# Fitting an antibody to a mercury-binding protein

A tyrosine sat in a loop of the target, directly before the first of two closely spaced cysteines. The target was the periplasmic mercury ion-binding protein of Pseudomonadota, and the binder was an antibody Fv, a pair of heavy and light variable domains. All structures and binding effects here were predicted by a model, so experiments might show something different.

Target sequence: MNTRLFGFAVLLSSFLFTPVAYSATQTVTLGVPDMYCEVCPITVKKSLVKVPGVSKVNVSLESKEAVVTFDDAKTNVSLLMDATKNAGYPSTVKPPRGK

Starting design: VH: QVQLQESGPGLVKPSETLSLTCTVSGYSITSDSAWNWIRQPFGKGLEWMGYIDFSGSTKFNPSLKNRVTISRDTSKNQFSLKLSSVTAADTAVYYCARTNSYGALDYWGQGTTVTVSS VL: DIQMTQSPSSLSASVGDRVTITCRASQDVLNLLNWYQQKPGKAPKLLIYYADSLQSGVPSRFSGSGSGTDYTFTISSLQPEDIATYFCQQNLGGTFTFGGGTKLEIK

Modelled complex:
């Protein structure tokens, strides 16, 4: 008689391992055409860095753009555009180049 | 020493287009700043009409119902106002002005009076 | 649009008096609030920008203060040459609006 084998088993389980809850770092470019002054970018940047989930903001007066890096589990582009609008700088999403 | 000077006709007939030019000396209109038109009816307050900025981007006062156009001639260092379909209500002193680094209007022209009358 | 409510609309004071003029914005303007002096027949002149920064060449008796929606312009000791109309103006974003003005006279 026997036996004993186990097999095992292993199994794992592995599967049970946690599938990573997917949260992705995203980057969006916002057009901010109403920046006309040297300090205008400071106001835009401050409005965006306050949004929970934003990790990086680069604002250019020359190109009239804000490049925002954010966690899409915590915020989204609509909330980013709301933040700039509420600071007096309505923004739009710039489309990808190269269609 | 930045200087701004308005020029154009002082009398415009109703329904026609008011056209003014601001000549800027001592500073390039393409370097930075916004280049603004402001008007003041006699004995009344100031009304911002719009700007053209250093990049050529424009913005207008929405209360002017799309009657305003602002353009520039960078070779002459000039920017210009057109206001269409004028009425007696458009009789005012018209100023051009520049913004500083904080967006305040630090240099103004002397102003030019435009009368709308038949 | 951001509305600017300026008060009083007129003011009469004596030489040497402290004069105070206020502006209230319909929303927070983030200190992007400026003050101008206009003498009869002349263009406006910038006195104060960014709520409390004195423009170059402007006498130190002029000052500004405030934040958020409430801003104040002060002349610490009124002089005869300060007879003028004073305007506040907000420049948050790209749409500028002026207060209705305060006509200042000397008694």
């Amino acid at each position: 008689m026997n036996t004993r084998l186990f097999g095992f088993a292993v199994l794992l389980s592995s599967f049970l391992f946690t599938p990573v809850a997917y949260s992705a770092t995203q980057t969006v470019t916002l057009g901010v055409p109403d920046m006309y002054c040297e300090v205008c970018p400071i106001t835009v940047k401050k409005s965006l860095v306050k949004v929970p989930g934003v990790s990086k903001v680069n604002v250019s007066l020359e190109s009239k753009e804000a490049v925002v890096t954010f966690d899409d589990a915590k915020t989204n582009v609509s909330l980013l555009m709301d933040a700039t609008k509420n600071a007096g700088y309505p923004s739009t999403v710039k489309p990808p180049r190269g269609k | 020493q930045v200087q701004l000077q308005e020029s154009g006709p002082g009398l415009v007939k109703p329904s026609e287009t008011l056209s003014l030019t601001c000549t800027v000396s001592g500073y390039s209109i393409t370097s930075d700043s916004a280049w603004n038109w402001i008007r003041q009816p006699f004995g009344k307050g100031l009304e911002w009409m719009g700007y053209i900025d250093f990049s050529g981007s424009t913005k207008f006062n929405p209360s002017l119902k799309n009657r305003v156009t602002i353009s520039r001639d960078t070779s002459k260092n000039q920017f210009s106002l057109k206001l269409s379909s004028v009425t007696a209500a458009d009789t005012a002193v018209y100023y051009c002005a520049r913004t500083n680094s904080y967006g305040a209007l630090d240099y103004w022209g002397q102003g030019t009076t435009v009368t709308v009358s038949s | 649009d951001i509305q600017m409510t300026q008060s009083p609309s007129s003011l009469s004071a004596s030489v040497g008096d402290r004069v105070t003029i206020t502006c209230r914005a319909s929303q927070d303007v983030l200190n992007l609030l400026n003050w101008y002096q206009q003498k009869p027949g002349k263009a406006p002149k910038l006195l104060i920008y960014y709520a409390d920064s004195l423009q170059s060449g402007v006498p130190s008796r002029f000052s500004g203060s405030g934040s958020g929606t409430d801003y104040t312009f002060t002349i610490s000791s009124l002089q005869p040459e300060d007879i003028a109309t004073y305007f506040c103006q907000q420049n948050l974003g790209g749409t500028f609006t002026f207060g209705g003005g305060t006509k200042l006279e000397i008694k």

Residues were numbered sequentially along each chain, without an antibody numbering scheme, which made that tyrosine Y36. In the starting design it lay against heavy A34, Y51 and T99 and light F96, and was hydrogen-bonded to light N91. Heavy D53 and K59 formed salt bridges with target K64 and D34, respectively, and the backbone of heavy S101 bonded to that of target E38 and V39. Heavy F54 rested on target L61, heavy Y102 on target V39, and light L92 on target A87 and G88.

Each candidate carried one swap in a complementarity-determining region (CDR) and was compared with the baseline, the best design up to that point.

## 1. Light F96Y

With light F96Y, in CDR-L3, predicted binding was far weaker. The phenylalanine had rested against target Y36, whereas the tyrosine version could not be placed reliably on the target. Tyrosine adds only a hydroxyl, so this spot may have lacked either room or a hydrogen-bond partner for it. The starting design remained the baseline.

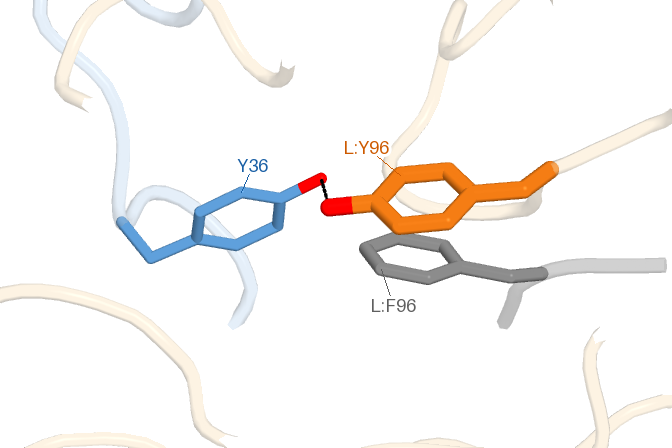
Light F96Y beside target Y36, with the old side chain in gray, the new one in orange and the target in blue. Each close-up shows one of several predicted models, with close polar atoms joined by dashes; the description keeps to bonds found in a majority of the models.

## 2. Heavy A34R

Predicted affinity fell sharply with heavy A34R, in CDR-H1. Alanine's methyl group had touched target Y36, and with arginine no dependable complex emerged. A long, charged side chain probably could not fit where a methyl had sat. Alanine stayed.

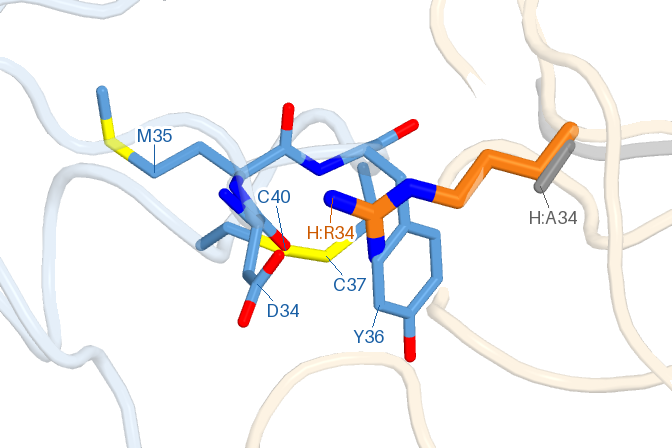
Heavy A34R laid onto the earlier design's pose, with target D34, M35, Y36, C37 and C40.

## 3. Heavy A34Q

Heavy A34Q greatly reduced predicted binding and was dropped. Again, replacing the alanine beside target Y36 left the antibody's placement uncertain. Glutamine is neutral, so charge alone could not explain both results at this position. Excess size was the likelier common cause.

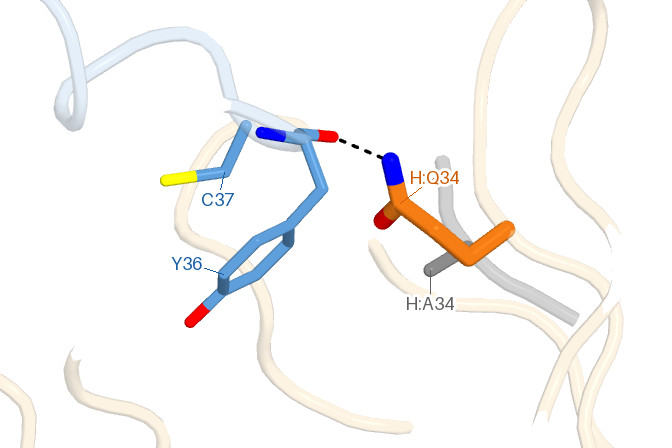
Heavy A34Q with target Y36 and C37.

## 4. Heavy Y51L

Predicted binding was weaker after heavy Y51L, in CDR-H2. The binder's tyrosine had lain against target Y36, while the leucine candidate had no well-defined binding position. Leucine is hydrophobic, but its shorter, branched shape may have been a poor substitute for a flat aromatic ring. The baseline kept its tyrosine.

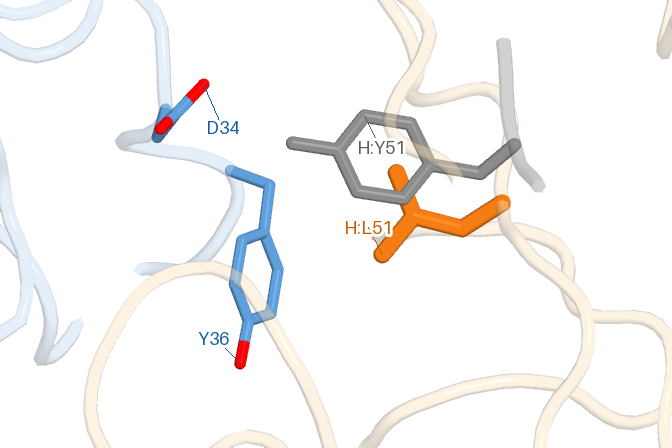
Heavy Y51L with target D34 and Y36.

## 5. Light Q27R

Predicted affinity rose with light Q27R, in CDR-L1. Glutamine had only grazed target N86, a helix residue, whereas arginine formed a hydrogen bond to its backbone. Arginine is longer and ends in a group well suited to donating hydrogen bonds, so the extra reach plausibly made the difference. This candidate became the baseline.

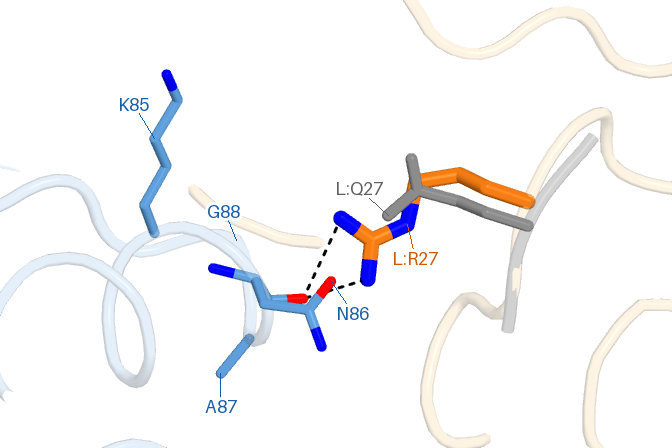
Light Q27R with target K85, N86, A87 and G88.

## 6. Heavy S101N

Heavy S101N, in CDR-H3, reduced predicted binding. Like serine, asparagine leaned on target E38 and used its own backbone to hydrogen-bond with the backbone of target E38 and V39. The contacts therefore did not explain the loss. Serine was retained.

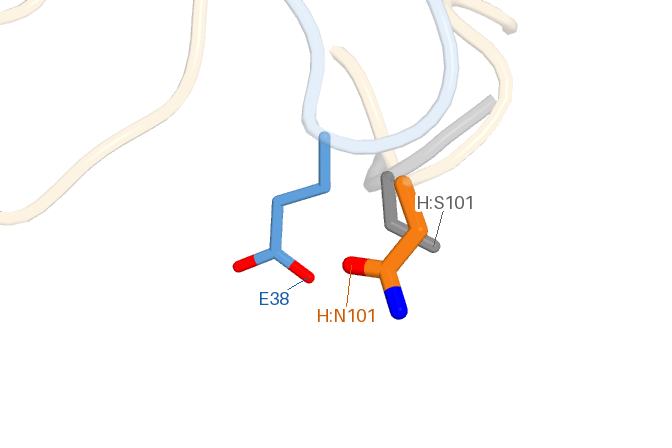
Heavy S101N beside target E38.

## 7. Light L32Y

Predicted binding was stronger with light L32Y, in CDR-L1. Leucine had made only marginal contact with target Y89. Tyrosine settled against the target's helical residues V39 and T43 and hydrogen-bonded to T43. Its longer, broader side chain apparently covered surface that leucine had left unused, and the methyl groups of valine and threonine make good partners for a ring. The swap joined light Q27R in the baseline.

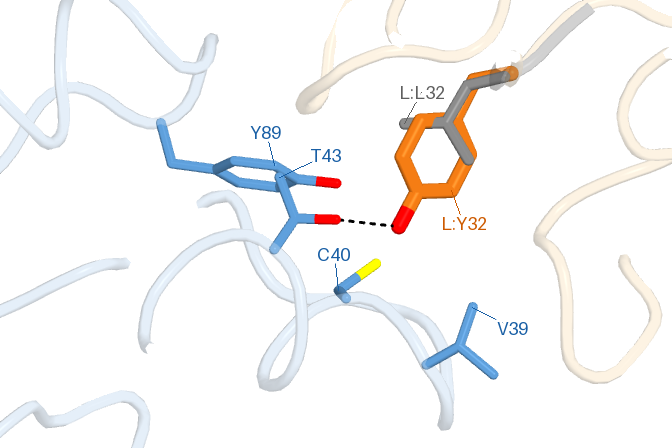
Light L32Y with target V39, C40, T43 and Y89.

## 8. Light G94K

Light G94K, in CDR-L3, made predicted binding much weaker. Glycine had brushed target D34 and Y36, and the lysine candidate yielded no trustworthy arrangement. A nearby aspartate might seem to invite a positive charge, but glycine also takes up little room and allows unusual backbone angles. Either property may have mattered more here, and glycine stayed.

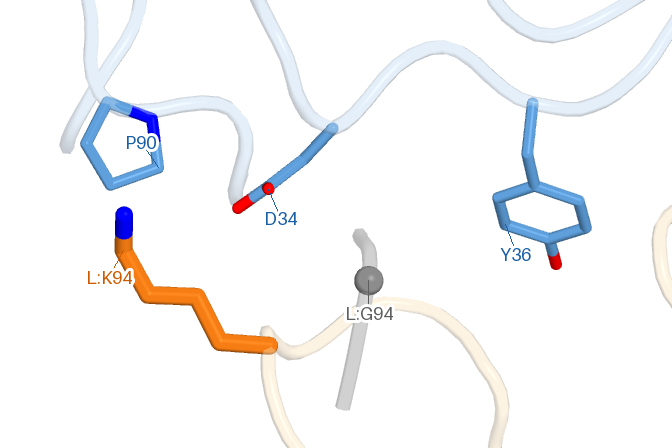
Light G94K laid onto the earlier design's pose, with target D34, Y36 and P90.

## 9. Heavy S101N

Repeated on the baseline that now carried light Y32, heavy S101N greatly reduced predicted binding. Serine had contacted target E38 and made backbone hydrogen bonds to E38 and V39, but this time the asparagine complex was too uncertain to interpret. The swap lost on both backgrounds, perhaps because the smaller serine better suited a loop lying so close to the target's backbone. It was again discarded.

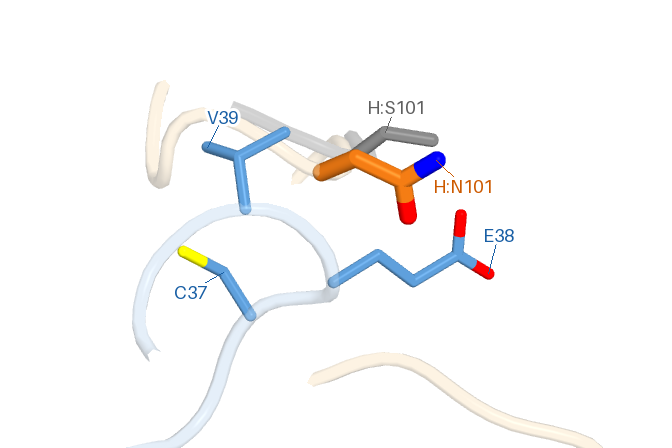
Heavy S101N laid onto the earlier design's pose, with target C37, E38 and V39.

## 10. Heavy F54Y

Predicted affinity fell steeply with heavy F54Y, in CDR-H2. Phenylalanine had rested on target L61; tyrosine instead lay against target Y36 and hydrogen-bonded to the L61 backbone. Elsewhere, light L30 lost the contact it made with target A87 in the baseline.

Accommodating the hydroxyl may have shifted the interface, costing more in hydrophobic contact than the new hydrogen bond returned. Phenylalanine was kept.

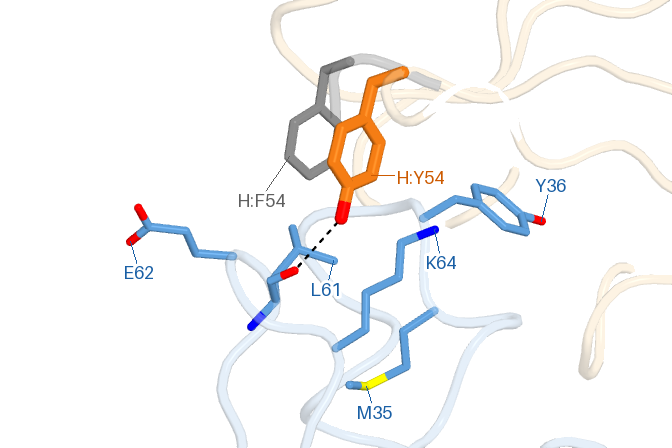
Heavy F54Y with target M35, Y36, L61, E62 and K64.

## 11. Heavy T99S

After heavy T99S, in CDR-H3, predicted binding was far weaker. Threonine had touched target Y36, and the serine version found no reliable position. Serine keeps the hydroxyl but lacks threonine's methyl, which may have filled space beside the ring or steadied the loop. The baseline did not change.

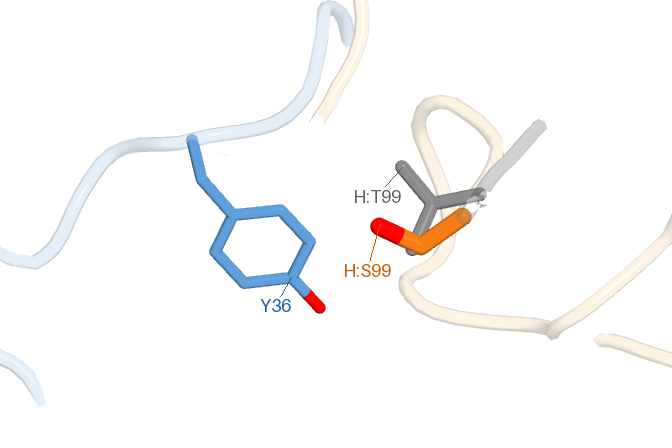
Heavy T99S laid onto the earlier design's pose, with target Y36.

## 12. Light Y32F

Light Y32F left predicted binding essentially unchanged. Phenylalanine preserved the contact with target V39 and T43 but gave up the hydrogen bond to T43. Because this swap removed only the hydroxyl, it suggested that the earlier gain at this position had come mainly from the ring. Tyrosine remained in the baseline.

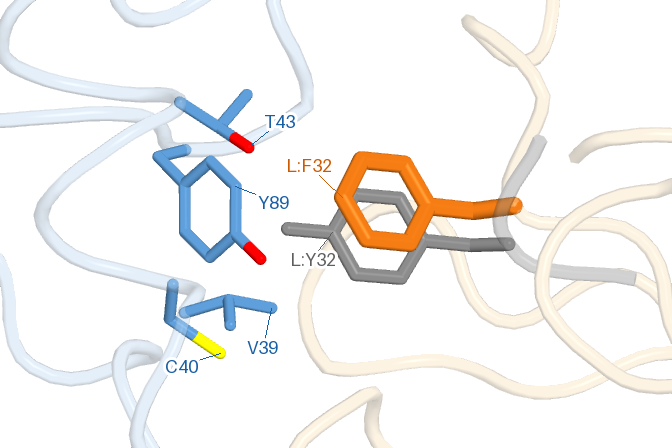
Light Y32F with target V39, C40, T43 and Y89.

## 13. Light L30F

A large fall in predicted affinity followed light L30F, in CDR-L1. Leucine had sat against target A87, whereas phenylalanine met target Y36 with the antibody bound in a different arrangement. The bulkier ring may not have fitted beside A87, and its new contact was part of a rearranged complex rather than an addition to the old one. Leucine stayed.

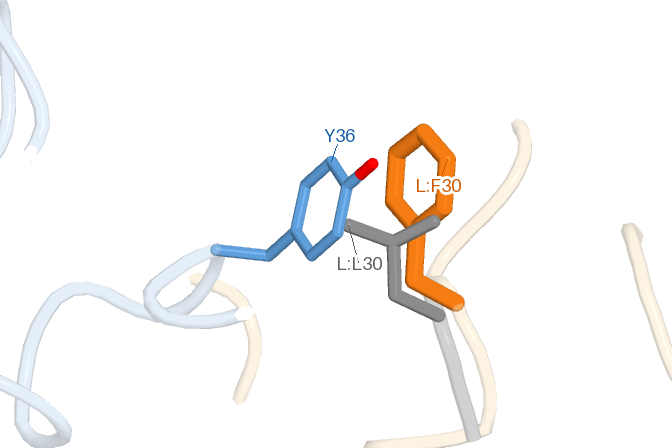
Light L30F with target Y36, the old binder laid onto the new pose.

## 14. Light Y32N

Predicted binding was reduced by light Y32N. Tyrosine had covered target V39 and T43 and hydrogen-bonded to the latter, while asparagine made no consistent contact with the target. Together with the leucine and phenylalanine results, this pointed to aromatic reach and surface as the useful properties here. A short polar side chain offered neither, and the swap was set aside.

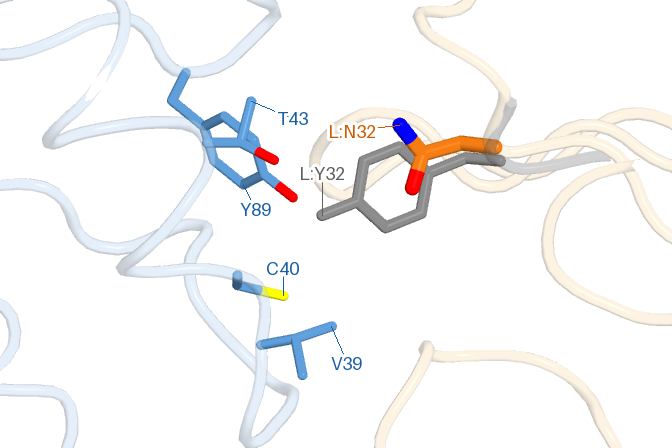
Light Y32N with target V39, C40, T43 and Y89.

## 15. Light G93Y

With light G93Y, in CDR-L3, predicted binding was much weaker. Glycine had skimmed target D34, Y36, G88 and Y89, and the tyrosine candidate could not be positioned with any certainty. Those faint contacts probably reflected a loop passing close to the target, with no cavity for a ring to fill. Glycine was retained.

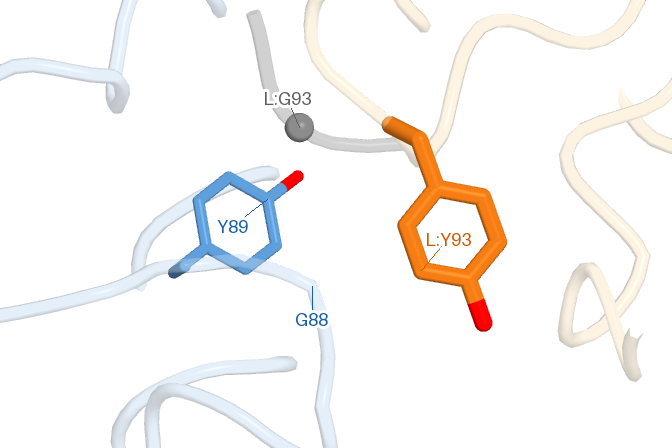
Light G93Y laid onto the earlier design's pose, with target G88 and Y89.

## 16. Heavy D32R

Heavy D32R, in CDR-H1, improved predicted binding. Aspartate had held a negative charge close to the similarly charged target E38. Arginine lay against target E38, L61 and E62 and formed a salt bridge with E62. Reversing the charge likely replaced repulsion with attraction at this acidic patch, while the longer side chain added contact surface. The swap was carried into the baseline.

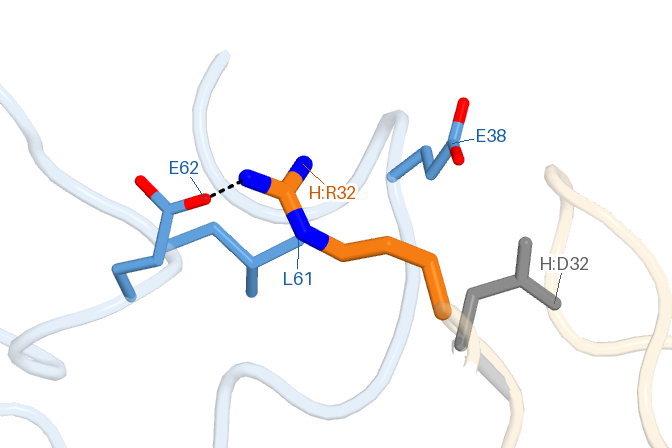
Heavy D32R with target E38, L61 and E62.

## 17. Light G94K

Predicted affinity fell when light G94K was repeated on the baseline containing heavy R32. Glycine's glancing contacts with target D34 and Y36 gave way to similarly faint ones with target D34 and G88, and no salt bridge appeared. The loss was milder than before, but lysine again seemed to offer too little to repay its bulk or the lost flexibility. It was not kept.

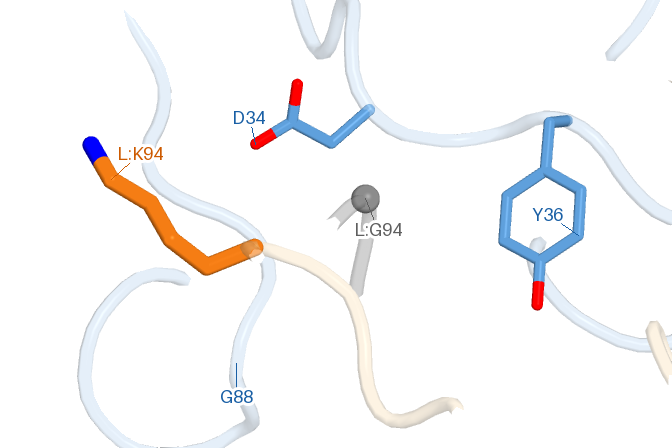
Light G94K with target D34, Y36 and G88.

## The final design and what the target favored

Candidate 16 was the best design overall. It combined light Q27R/L32Y with heavy D32R, its interface was modelled with confidence, and its predicted binding was far stronger than that of the starting design.

Final design: VH: QVQLQESGPGLVKPSETLSLTCTVSGYSITSRSAWNWIRQPFGKGLEWMGYIDFSGSTKFNPSLKNRVTISRDTSKNQFSLKLSSVTAADTAVYYCARTNSYGALDYWGQGTTVTVSS VL: DIQMTQSPSSLSASVGDRVTITCRASRDVLNYLNWYQQKPGKAPKLLIYYADSLQSGVPSRFSGSGSGTDYTFTISSLQPEDIATYFCQQNLGGTFTFGGGTKLEIK

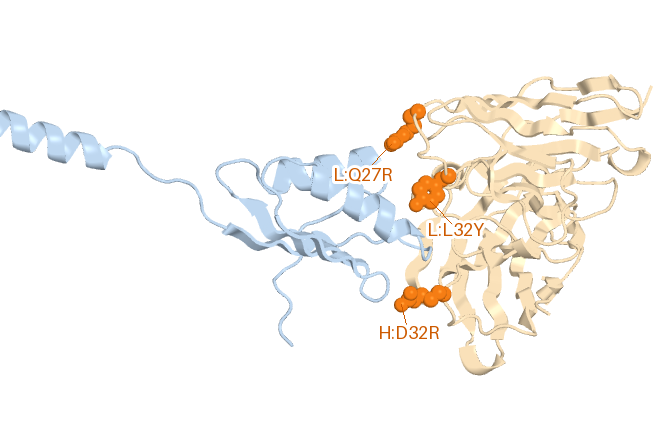
The whole final complex, with the target in pale blue, the binder in pale orange and the side chains that differ from the start as orange spheres.

The predictions favored preserving the close fit around target Y36: a small alanine at heavy 34, tyrosine at heavy 51 and phenylalanine at light 96. Threonine was preferred to serine at heavy 99, although it was not among the final design's main contacts. Nearby, they favored serine at heavy 101 along target E38 and V39, phenylalanine at heavy 54 against target L61, and leucine at light 30 against target A87. The salt bridges of heavy D53 and K59, the hydrogen bonding of light N91 and the contacts of heavy Y102 and light L92 also persisted, but no swap tested them.

The predicted gains came from positions where contact had been faint or charges mismatched. They favored a long hydrogen-bond donor at light 27 for the backbone of target N86, an aromatic ring at light 32 for target V39 and T43, and a long, positive side chain at heavy 32 for target E38 and E62.

The same predictions argued against enlarging heavy A34, heavy S101 or light L30, adding a hydroxyl to heavy F54 or light F96, removing the ring at heavy 51 or light 32, and putting bulky residues in place of light G93 or G94.